Designing an antibody against UBX domain-containing protein 4

The antibody covers a patch of UBX domain-containing protein 4 made of beta strands and neighboring loops, where hydrophobic side chains lie among arginines. All structures and binding effects here are model predictions, not experimental findings.

Target sequence: MGHHHHHHMSTVARIQFRLPDGSSFTNQFPSDAPLEEARQFAAQTVGNTYGNFSLATMFPRREFTKEDYKKKLLDLELAPSASVVLLPAG

Starting antibody variable domains: VH: QVQLVESGGGVVQPGRSLRLSCAASGFTFSSYVMHWVRQAPGKGLEWVALIYYDGSETYYADSVKGRFTISRDNSKNTVYLQVNTLRAEDTALYYCARMSTDRDNEGFLYLDYWGQGTLVTVSS VL: QSVLTQPPSVSAAPGQMVTISCSGSSSSEFFFGISWYQHLPGTAPKLLIYDNTKKASGIPDRFSGSKSGTSVTLGITGLQTGDEADYYCGTLHFITLRWVFGGGTKLTVL

In silico complex, binder last:
């Protein structure tokens, strides 16, 4: 069964990842991708530096939960662009 | 044209209260986090408080926590600072400042517009 | 939690250059990028640089920002007497959501 998706505006999410050391990096994702895809990209980029980490926004303040990682970036208000921070687990 | 105008300062005795106001114009006020920053005579800038664009969260410097309250009325484009139990060390020029909204700036946070300040003098 | 440390003063002659450092303590992790502010006597503070290196709109190219490790630096070339001011670095801590300023640096143009 083939799916033919018709993409409309805000098709990308440009996400800046802010690290604890004050550095950052940016990547683009499909706006309908799950947050887990962005987390996996961040994990691959930093390796084991921060261990098990979560993502959060600050304005508004929201630390993403396990359930949020299944949600689309668009539905989390992370499209067309957003900044997230990496929070090492306590 | 972005404009921030503080008011409500004055000369008061220790232990008294004042309410400072900052009237905003020239931008969509309800989209911005607002700050209060003060400068005591001969001293540097000291951050006082911030309030989220919808008023949902507030954060304070330790030096004022429990005594000062930041609030906002988005229908009046105004941010307030209630300054209670004033001490001599609270004597300062009080500025309000706007923090950037980050969607077009990719999460960069800085205080891009400031008012001219309102002076609070705590004197016996 | 962290204190941003700046030299209390710097000076140089007109036409020369200065740098002003802004250094965090050992607990400088979890900060957003540094912004720089010029405070001329009797005026509101003015944004110069944000996110360590980016110039604010309308700021001349003789103002620059750079970062090395946990230290961020404001550079001013071609000094003018009108540059005589106090300069502050500032940032937001993204764990505590508290803003912090450095202690300030007085620039004297001799």
């Amino acid at each position: 069964m083939g799916h033919h998706h018709h993409h409309h505006m805000s098709t990308v999410a440009r996400i800046q990842f802010r690290l604890p050391d004050g550095s950052s990096f940016t990547n683009q994702f499909p706006s309908d991708a799950p947050l887990e895809e962005a987390r996996q990209f961040a994990a691959q980029t930093v390796g084991n530096t921060y261990g098990n980490f979560s993502l959060a926004t600050m304005f508004p303040r929201r630390e993403f939960t396990k359930e949020d990682y299944k949600k689309k970036l668009l539905d989390l208000e992370l499209a067309p662009s957003a900044s997230v921070v990496l929070l090492p687990a306590g | 044209q972005v404009q921030l105008v503080e008011s409500g300062g004055g000369v008061v005795q220790p232990g008294r209260s004042l309410r400072l106001s900052c009237a905003a114009s020239g931008f969509t006020f309800s989209s911005y986090v607002m700050h209060w920053v003060r400068q005591a005579p001969g001293k540097g800038l000291e951050w006082v408080a911030l309030i989220y664009y919808d008023g949902s969260e507030t954060y304070y410097a330790d030096s004022v926590k429990g005594r000062f309250t930041i609030s906002r009325d988005n229908s009046k484009n105004t941010v307030y600072l209630q300054v209670n139990t004033l001490r001599a060390e609270d004597t300062a020029l009080y500025y309000c400042a706007r923090m950037s909204t980050d969607r077009d700036n990719e999460g960069f946070l800085y205080l891009d517009y400031w008012g001219q300040g309102t002076l609070v003098t705590v004197s016996s | 939690q962290s204190v941003l440390t700046q030299p209390p003063s710097v000076s140089a002659a007109p036409g020369q250059m200065v740098t002003i450092s802004c250094s965090g303590s050992s607990s400088s992790e979890f900060f957003f990028g540094i912004s720089w502010y010029q405070h001329l006597p009797g005026t509101a503070p003015k944004l110069l640089i944000y996110d360590n290196t980016k110039k604010a709109s309308g700021i001349p190219d003789r103002f620059s920002g750079s970062k090395s490790g946990t230290s961020v630096t404001l550079g001013i070339t071609g000094l003018q007497t009108g540059d005589e001011a106090d300069y502050y670095c500032g940032t937001l801590h993204f764990i505590t959501l508290r803003w912090v300023f450095g202690g300030g640096t007085k620039l004297t143009v001799l």

Numbering runs sequentially along each chain. Antibody residues are marked heavy or light, and unmarked residues belong to the target. Each variant is built on and compared with the reference, the best design so far.

At the start, heavy Val33, Tyr52, Tyr53, Met99 and Leu109 gather with light Leu92 around the target's loop residue Phe59. Light Phe32 and Phe94 lie against Arg18 and Val85 on the strands.

1. Is predicted binding increased, decreased or unchanged by heavy Y53F + Y59Q + E106Q? Result: Decreased. Heavy Phe53 still rests on Phe59, but the glutamines give up a hydrogen bond to Arg61 and a salt bridge to Arg14. New polar contacts with Arg61 and Arg18 elsewhere apparently do not compensate.

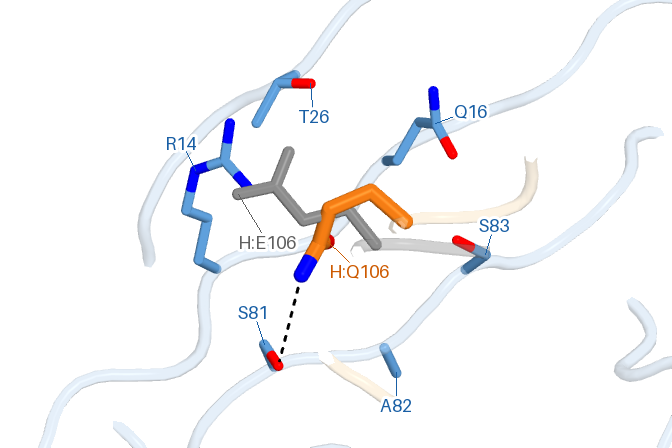
Heavy E106Q near Arg14, Gln16 and Ser83, with the old side chain gray, the new one orange and target residues blue. The close-ups each come from a single predicted structure, whose polar contacts are dashed; the discussion ignores those that don't recur across predictions.

2. Is the heavy D102Y + R103N + light F31I variant predicted to bind more tightly than the reference? Result: No, less tightly. Neutral asparagine cannot keep heavy Arg103's salt bridge to Glu77, and the other two positions made only glancing contact. The variant has no reliable pose, so the cause is uncertain.

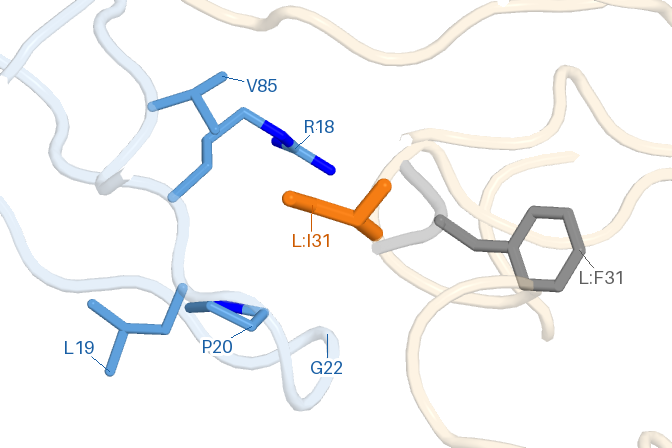
Light F31I beside Arg18, Pro20 and Gly22.

3. Would one expect heavy Y53L + F108K + light F30Y + L92F to bind less well than the reference? Result: Yes, much weaker binding is expected. No dependable structure emerges. Two edits reshape the pocket around Phe59, while heavy Lys108 brings positive charge near Arg18; either change could be unfavorable.

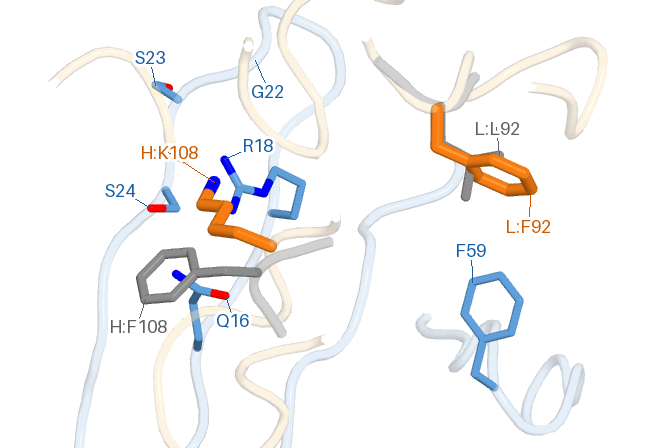
Heavy F108K and light L92F, overlaid on the reference pose, with Gln16, Arg18 and Phe59.

4. In brief, what is the predicted binding consequence of heavy E106G + G107N + light E29I + F30G? Result: Steep decline. The glycines remove side chains that paired with Arg14 and covered Pro20, and may loosen their loops. The antibody cannot be placed confidently enough to check this.

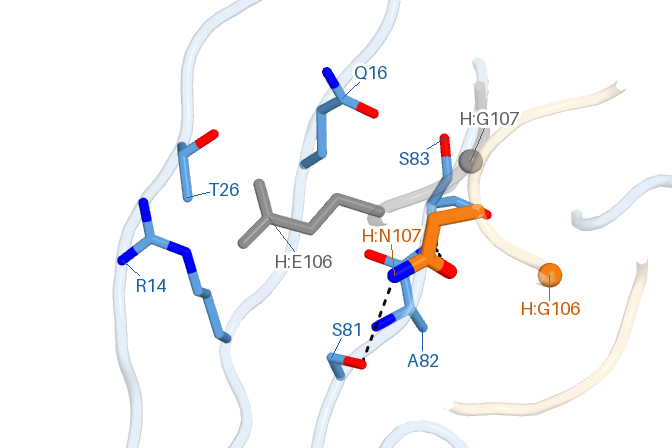
Heavy E106G + G107N near Arg14, Gln16 and Ser83.

5. What does heavy Y52W + Y59K + R103S + light I95V do to the modelled strength of the complex? Result: Weakens it greatly. In the reference, heavy Tyr52 fits against the loop from Met58 to Arg61, and heavy Tyr59 hydrogen-bonds to Arg61. Tryptophan may crowd that loop and lysine may repel its arginine, though the new arrangement is unresolved.

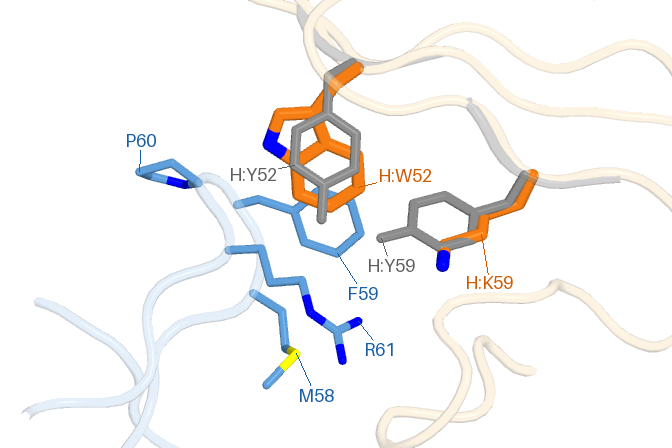
Heavy Y52W + Y59K, superimposed on the reference pose, beside Met58 through Arg61.

6. Does heavy Y52T + R103E + light G33L + F94V leave computed binding increased, decreased or unchanged? Result: Decreased. Heavy Thr52 reaches only Phe59, and heavy Glu103 meets His4 in the histidine tag instead of Glu77. Light Leu33 gains contact with Arg18, but the antibody shifts, light Val94 moves to Met58 and Arg61, and light Phe32 leaves Met58 and Val85.

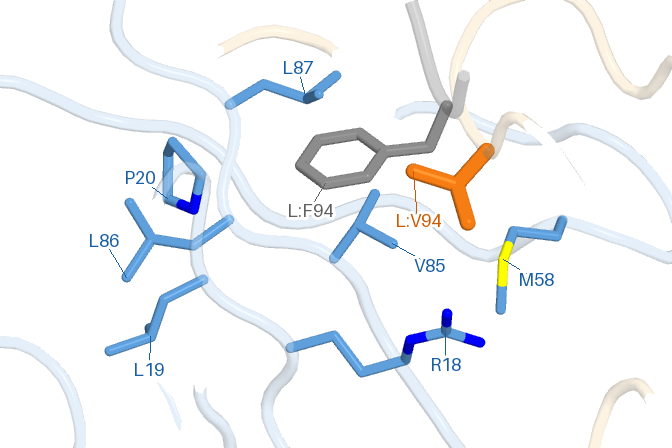
Light F94V among Arg18, Pro20, Met58, Val85 and Leu87.

7. Does heavy Y52H + E57W + Y59R + light F30Y give tighter predicted binding than the reference? Result: No, far weaker. All three heavy edits replace CDR-H2 residues that touch Arg61. Removing an acid and adding an arginine there could cause repulsion, but no trustworthy pose confirms it.

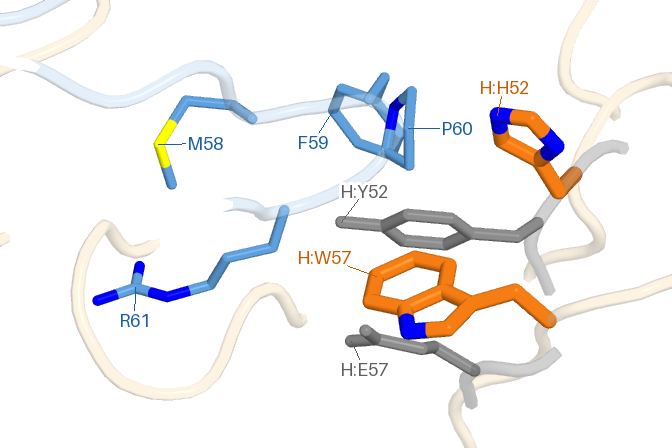
Heavy Y52H + E57W beside Met58, Phe59, Pro60 and Arg61.

8. Would one anticipate weaker binding from heavy Y53F + F108Y + light I95L? Result: Yes, weaker binding is predicted. Heavy Phe53 only grazes Phe59, heavy Tyr108 remains marginal, and light Leu95 loses its faint contacts. Looser packing may matter, although the same heavy Y53F edit preserves it in variant 1.

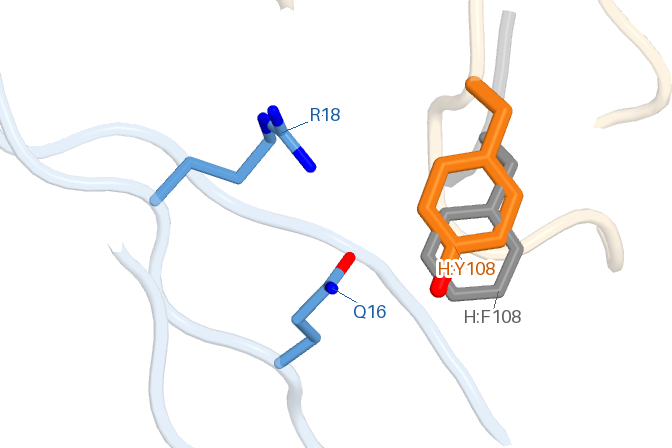
Heavy F108Y near Gln16 and Arg18.

9. Which word describes the predicted binding consequence of heavy Y52N + light F32W + F94R? Result: Decline. Light Trp32 keeps the old contacts, but the smaller heavy Asn52 hardly reaches Phe59, which heavy Leu109 also releases. Light Arg94 abandons the packing against Arg18, Val85 and Leu87. Thinner coverage of both loop and strands is a plausible cause.

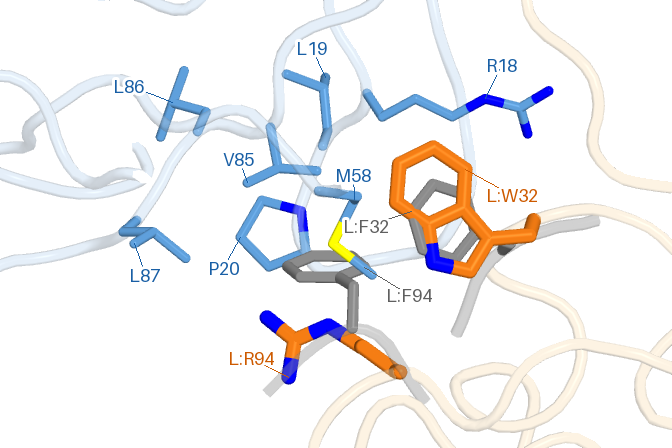
Light F32W + F94R with Arg18, Pro20, Met58 and Val85.

10. What does heavy G107N + light F94A + I95R + L97M do to the predicted strength of the complex? Result: Strengthens it greatly, and this becomes the reference. Heavy Asn107 hydrogen-bonds to Gln16 and Arg18, which glycine only brushed. Light Ala94 leaves the strands for Met58 and Arg61, light Arg95 reaches Leu87 and bonds to the Pro88 backbone, and flexible light Met97 adds Phe59 contact. Light Asp51 loses its salt bridge to Arg18. No edit earns sole credit, and heavy G107N also appears in the unsuccessful variant 4.

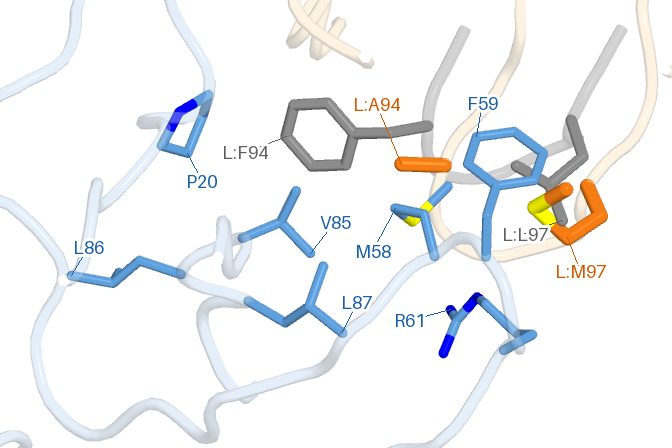
Light F94A + L97M near Met58, Phe59, Arg61 and Leu87.

11. Is modelled binding increased, decreased or unchanged by heavy Y52F + E57D + light F31V? Result: Decreased. In the new reference, light Phe31 spans Arg18 to Pro20 and Val85 to Leu87, much of it once covered by light Phe94. Valine packs against only Pro20 and Val85. Heavy Phe52, lacking a hydroxyl, and the shorter heavy Asp57 also lose hydrogen bonds to the Met58 and Arg61 backbones.

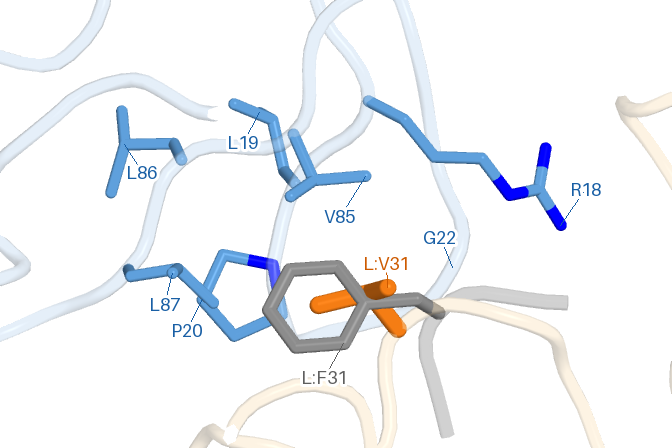
Light F31V with Arg18, Pro20, Val85 and Leu87.

12. Is heavy M99Y + T101M + light A94V + R95Q predicted to bind more tightly than the reference? Result: No, about as tightly, so the reference stays. Heavy Tyr99 and light Val94 preserve their predecessors' contacts. Heavy Met101 leaves Phe59 and light Gln95 loses the bonds to Arg61 and Pro88, losses that seem either minor or offset.

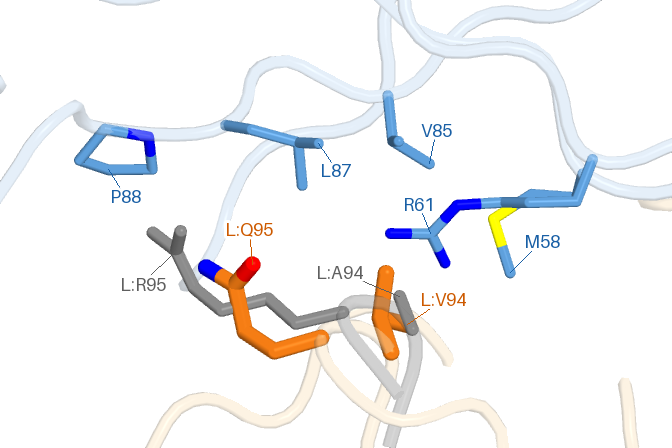
Light A94V + R95Q beside Met58, Arg61, Leu87 and Pro88.

13. Would one expect heavy V33I + L109Y + light F31M to bind less well than the reference? Result: No; better binding is expected, and all three edits carry forward. The larger heavy Ile33 and Tyr109 stay on Phe59, perhaps enclosing it more snugly. Light Met31 gives up Leu86 and Leu87 but keeps its other packing and adds a backbone hydrogen bond with Pro20. Elsewhere, the heavy Asn105 backbone bonds to Gln16 and Ser83, while heavy Tyr52 loses its bond to Met58, suggesting that bond is dispensable.

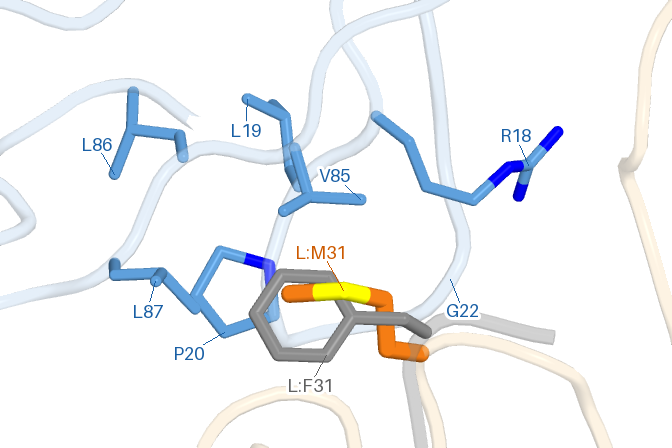
Light F31M with Arg18, Leu19, Pro20 and Val85.

14. What is the computed binding consequence of heavy N105D + E106P + light F30G? Result: Decline. Heavy Asp105 gains a salt bridge to Arg18 and still bonds to Gln16, but loses Ser83. The other two positions are peripheral before and after. The contacts explain little, though proline and glycine could alter loop flexibility.

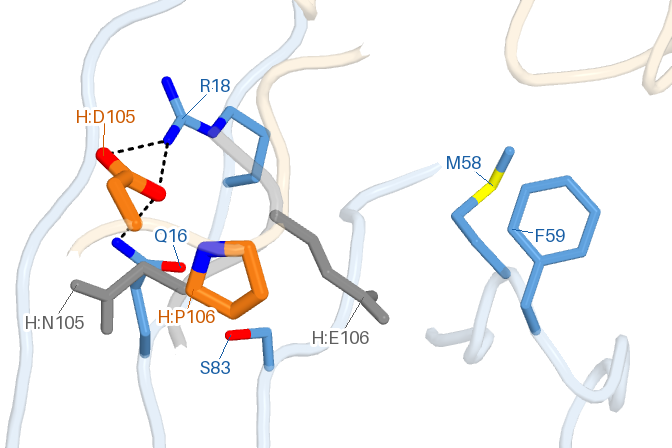
Heavy N105D + E106P near Gln16, Arg18 and Ser83.

15. What does heavy E106L + Y109H + light F32P + M97I do to the modelled strength of the complex? Result: Weakens it sharply. Proline removes the ring lying across Arg18, Met58 and Val85, while two of Phe59's partners change shape. With no credible pose, disrupted packing remains an inference.

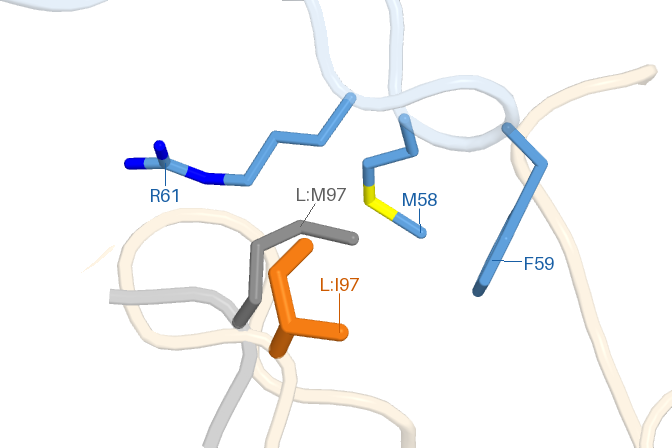
Light M97I beside Met58, Phe59 and Arg61.

16. Is predicted binding increased, decreased or unchanged with heavy L50I + Y109M + light S27A + R95H? Result: Greatly decreased. The shorter light His95 loses the Pro88 bond, and heavy Met109 meets Phe59 without an aromatic ring. The other edited sites had little contact, but interactions with Gln16, Met58 and Pro60 disappear elsewhere. Since variant 12 tolerates losing the Pro88 bond, that alone is an unlikely explanation.

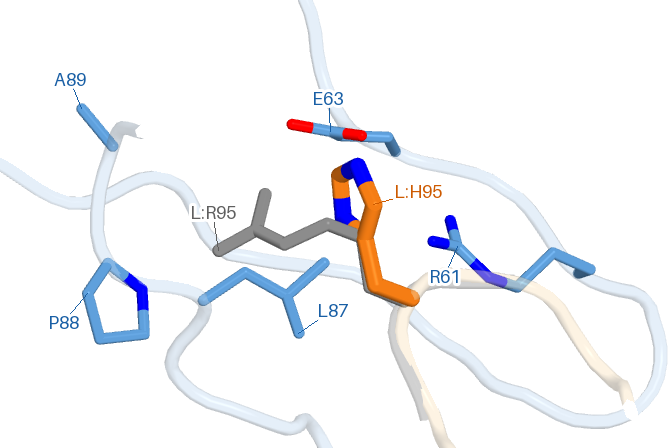
Light R95H near Arg61, Glu63, Leu87 and Pro88.

17. Is heavy N105D + light F30G + F32L expected to bind more tightly than the reference? Result: No, far less tightly. Light Leu32 retains Met58 and Val85 but loses Arg18. Heavy Asp105 turns to Ser81, and heavy Asn107 loses its side-chain bonds to Gln16 and Arg18. Two edits are shared with variant 14, so the steeper fall hints at a role for the light Phe32 ring without isolating it.

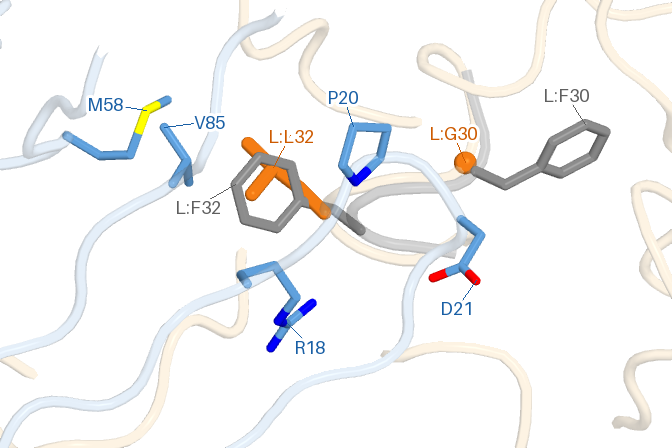
Light F30G + F32L with Arg18, Pro20, Met58 and Val85.

The best design overall is variant 13, predicted to bind far better than the start. It carries heavy V33I + G107N + L109Y and light F31M + F94A + I95R + L97M.

Final sequence: VH: QVQLVESGGGVVQPGRSLRLSCAASGFTFSSYIMHWVRQAPGKGLEWVALIYYDGSETYYADSVKGRFTISRDNSKNTVYLQVNTLRAEDTALYYCARMSTDRDNENFYYLDYWGQGTLVTVSS VL: QSVLTQPPSVSAAPGQMVTISCSGSSSSEFMFGISWYQHLPGTAPKLLIYDNTKKASGIPDRFSGSKSGTSVTLGITGLQTGDEADYYCGTLHARTMRWVFGGGTKLTVL

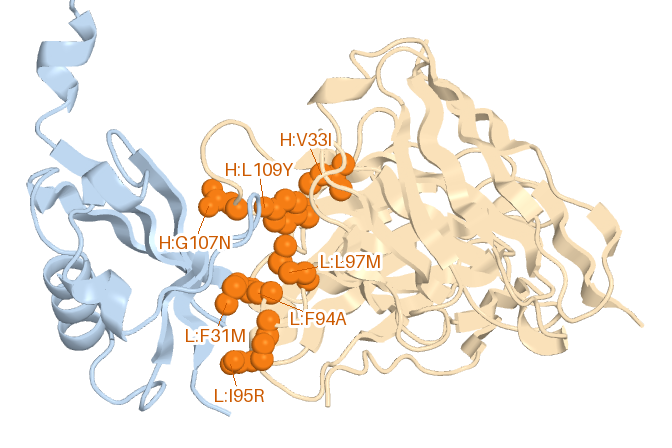
The final complex, with the target pale blue, the antibody pale orange and side chains changed from the start as orange spheres.

The predictions favor a hydrophobic enclosure for the target's Met58 and Phe59, built from heavy Ile33, Tyr52, Met99 and Tyr109 with light Leu92 and Met97. On the strands, they favor a long nonpolar side chain at light 31 and an aromatic ring at light 32, covering Arg18 and Val85. Beside these, heavy Asn107 and the heavy Asn105 backbone supply neutral hydrogen bonds to Gln16, Arg18 and Ser83. Heavy Glu57 and the backbone of light 94 and 95 hold Arg61, with a small side chain at light 94 suiting this arrangement and light Arg95 reaching Pro88.

The predictions discourage replacing heavy Tyr52, putting positive charge at heavy 59 or aspartate at heavy 105, and introducing glycine at light 30 or a nonaromatic residue at light 32. Every variant combines several edits, so these preferences are inferred from combinations and may depend on the neighboring residues.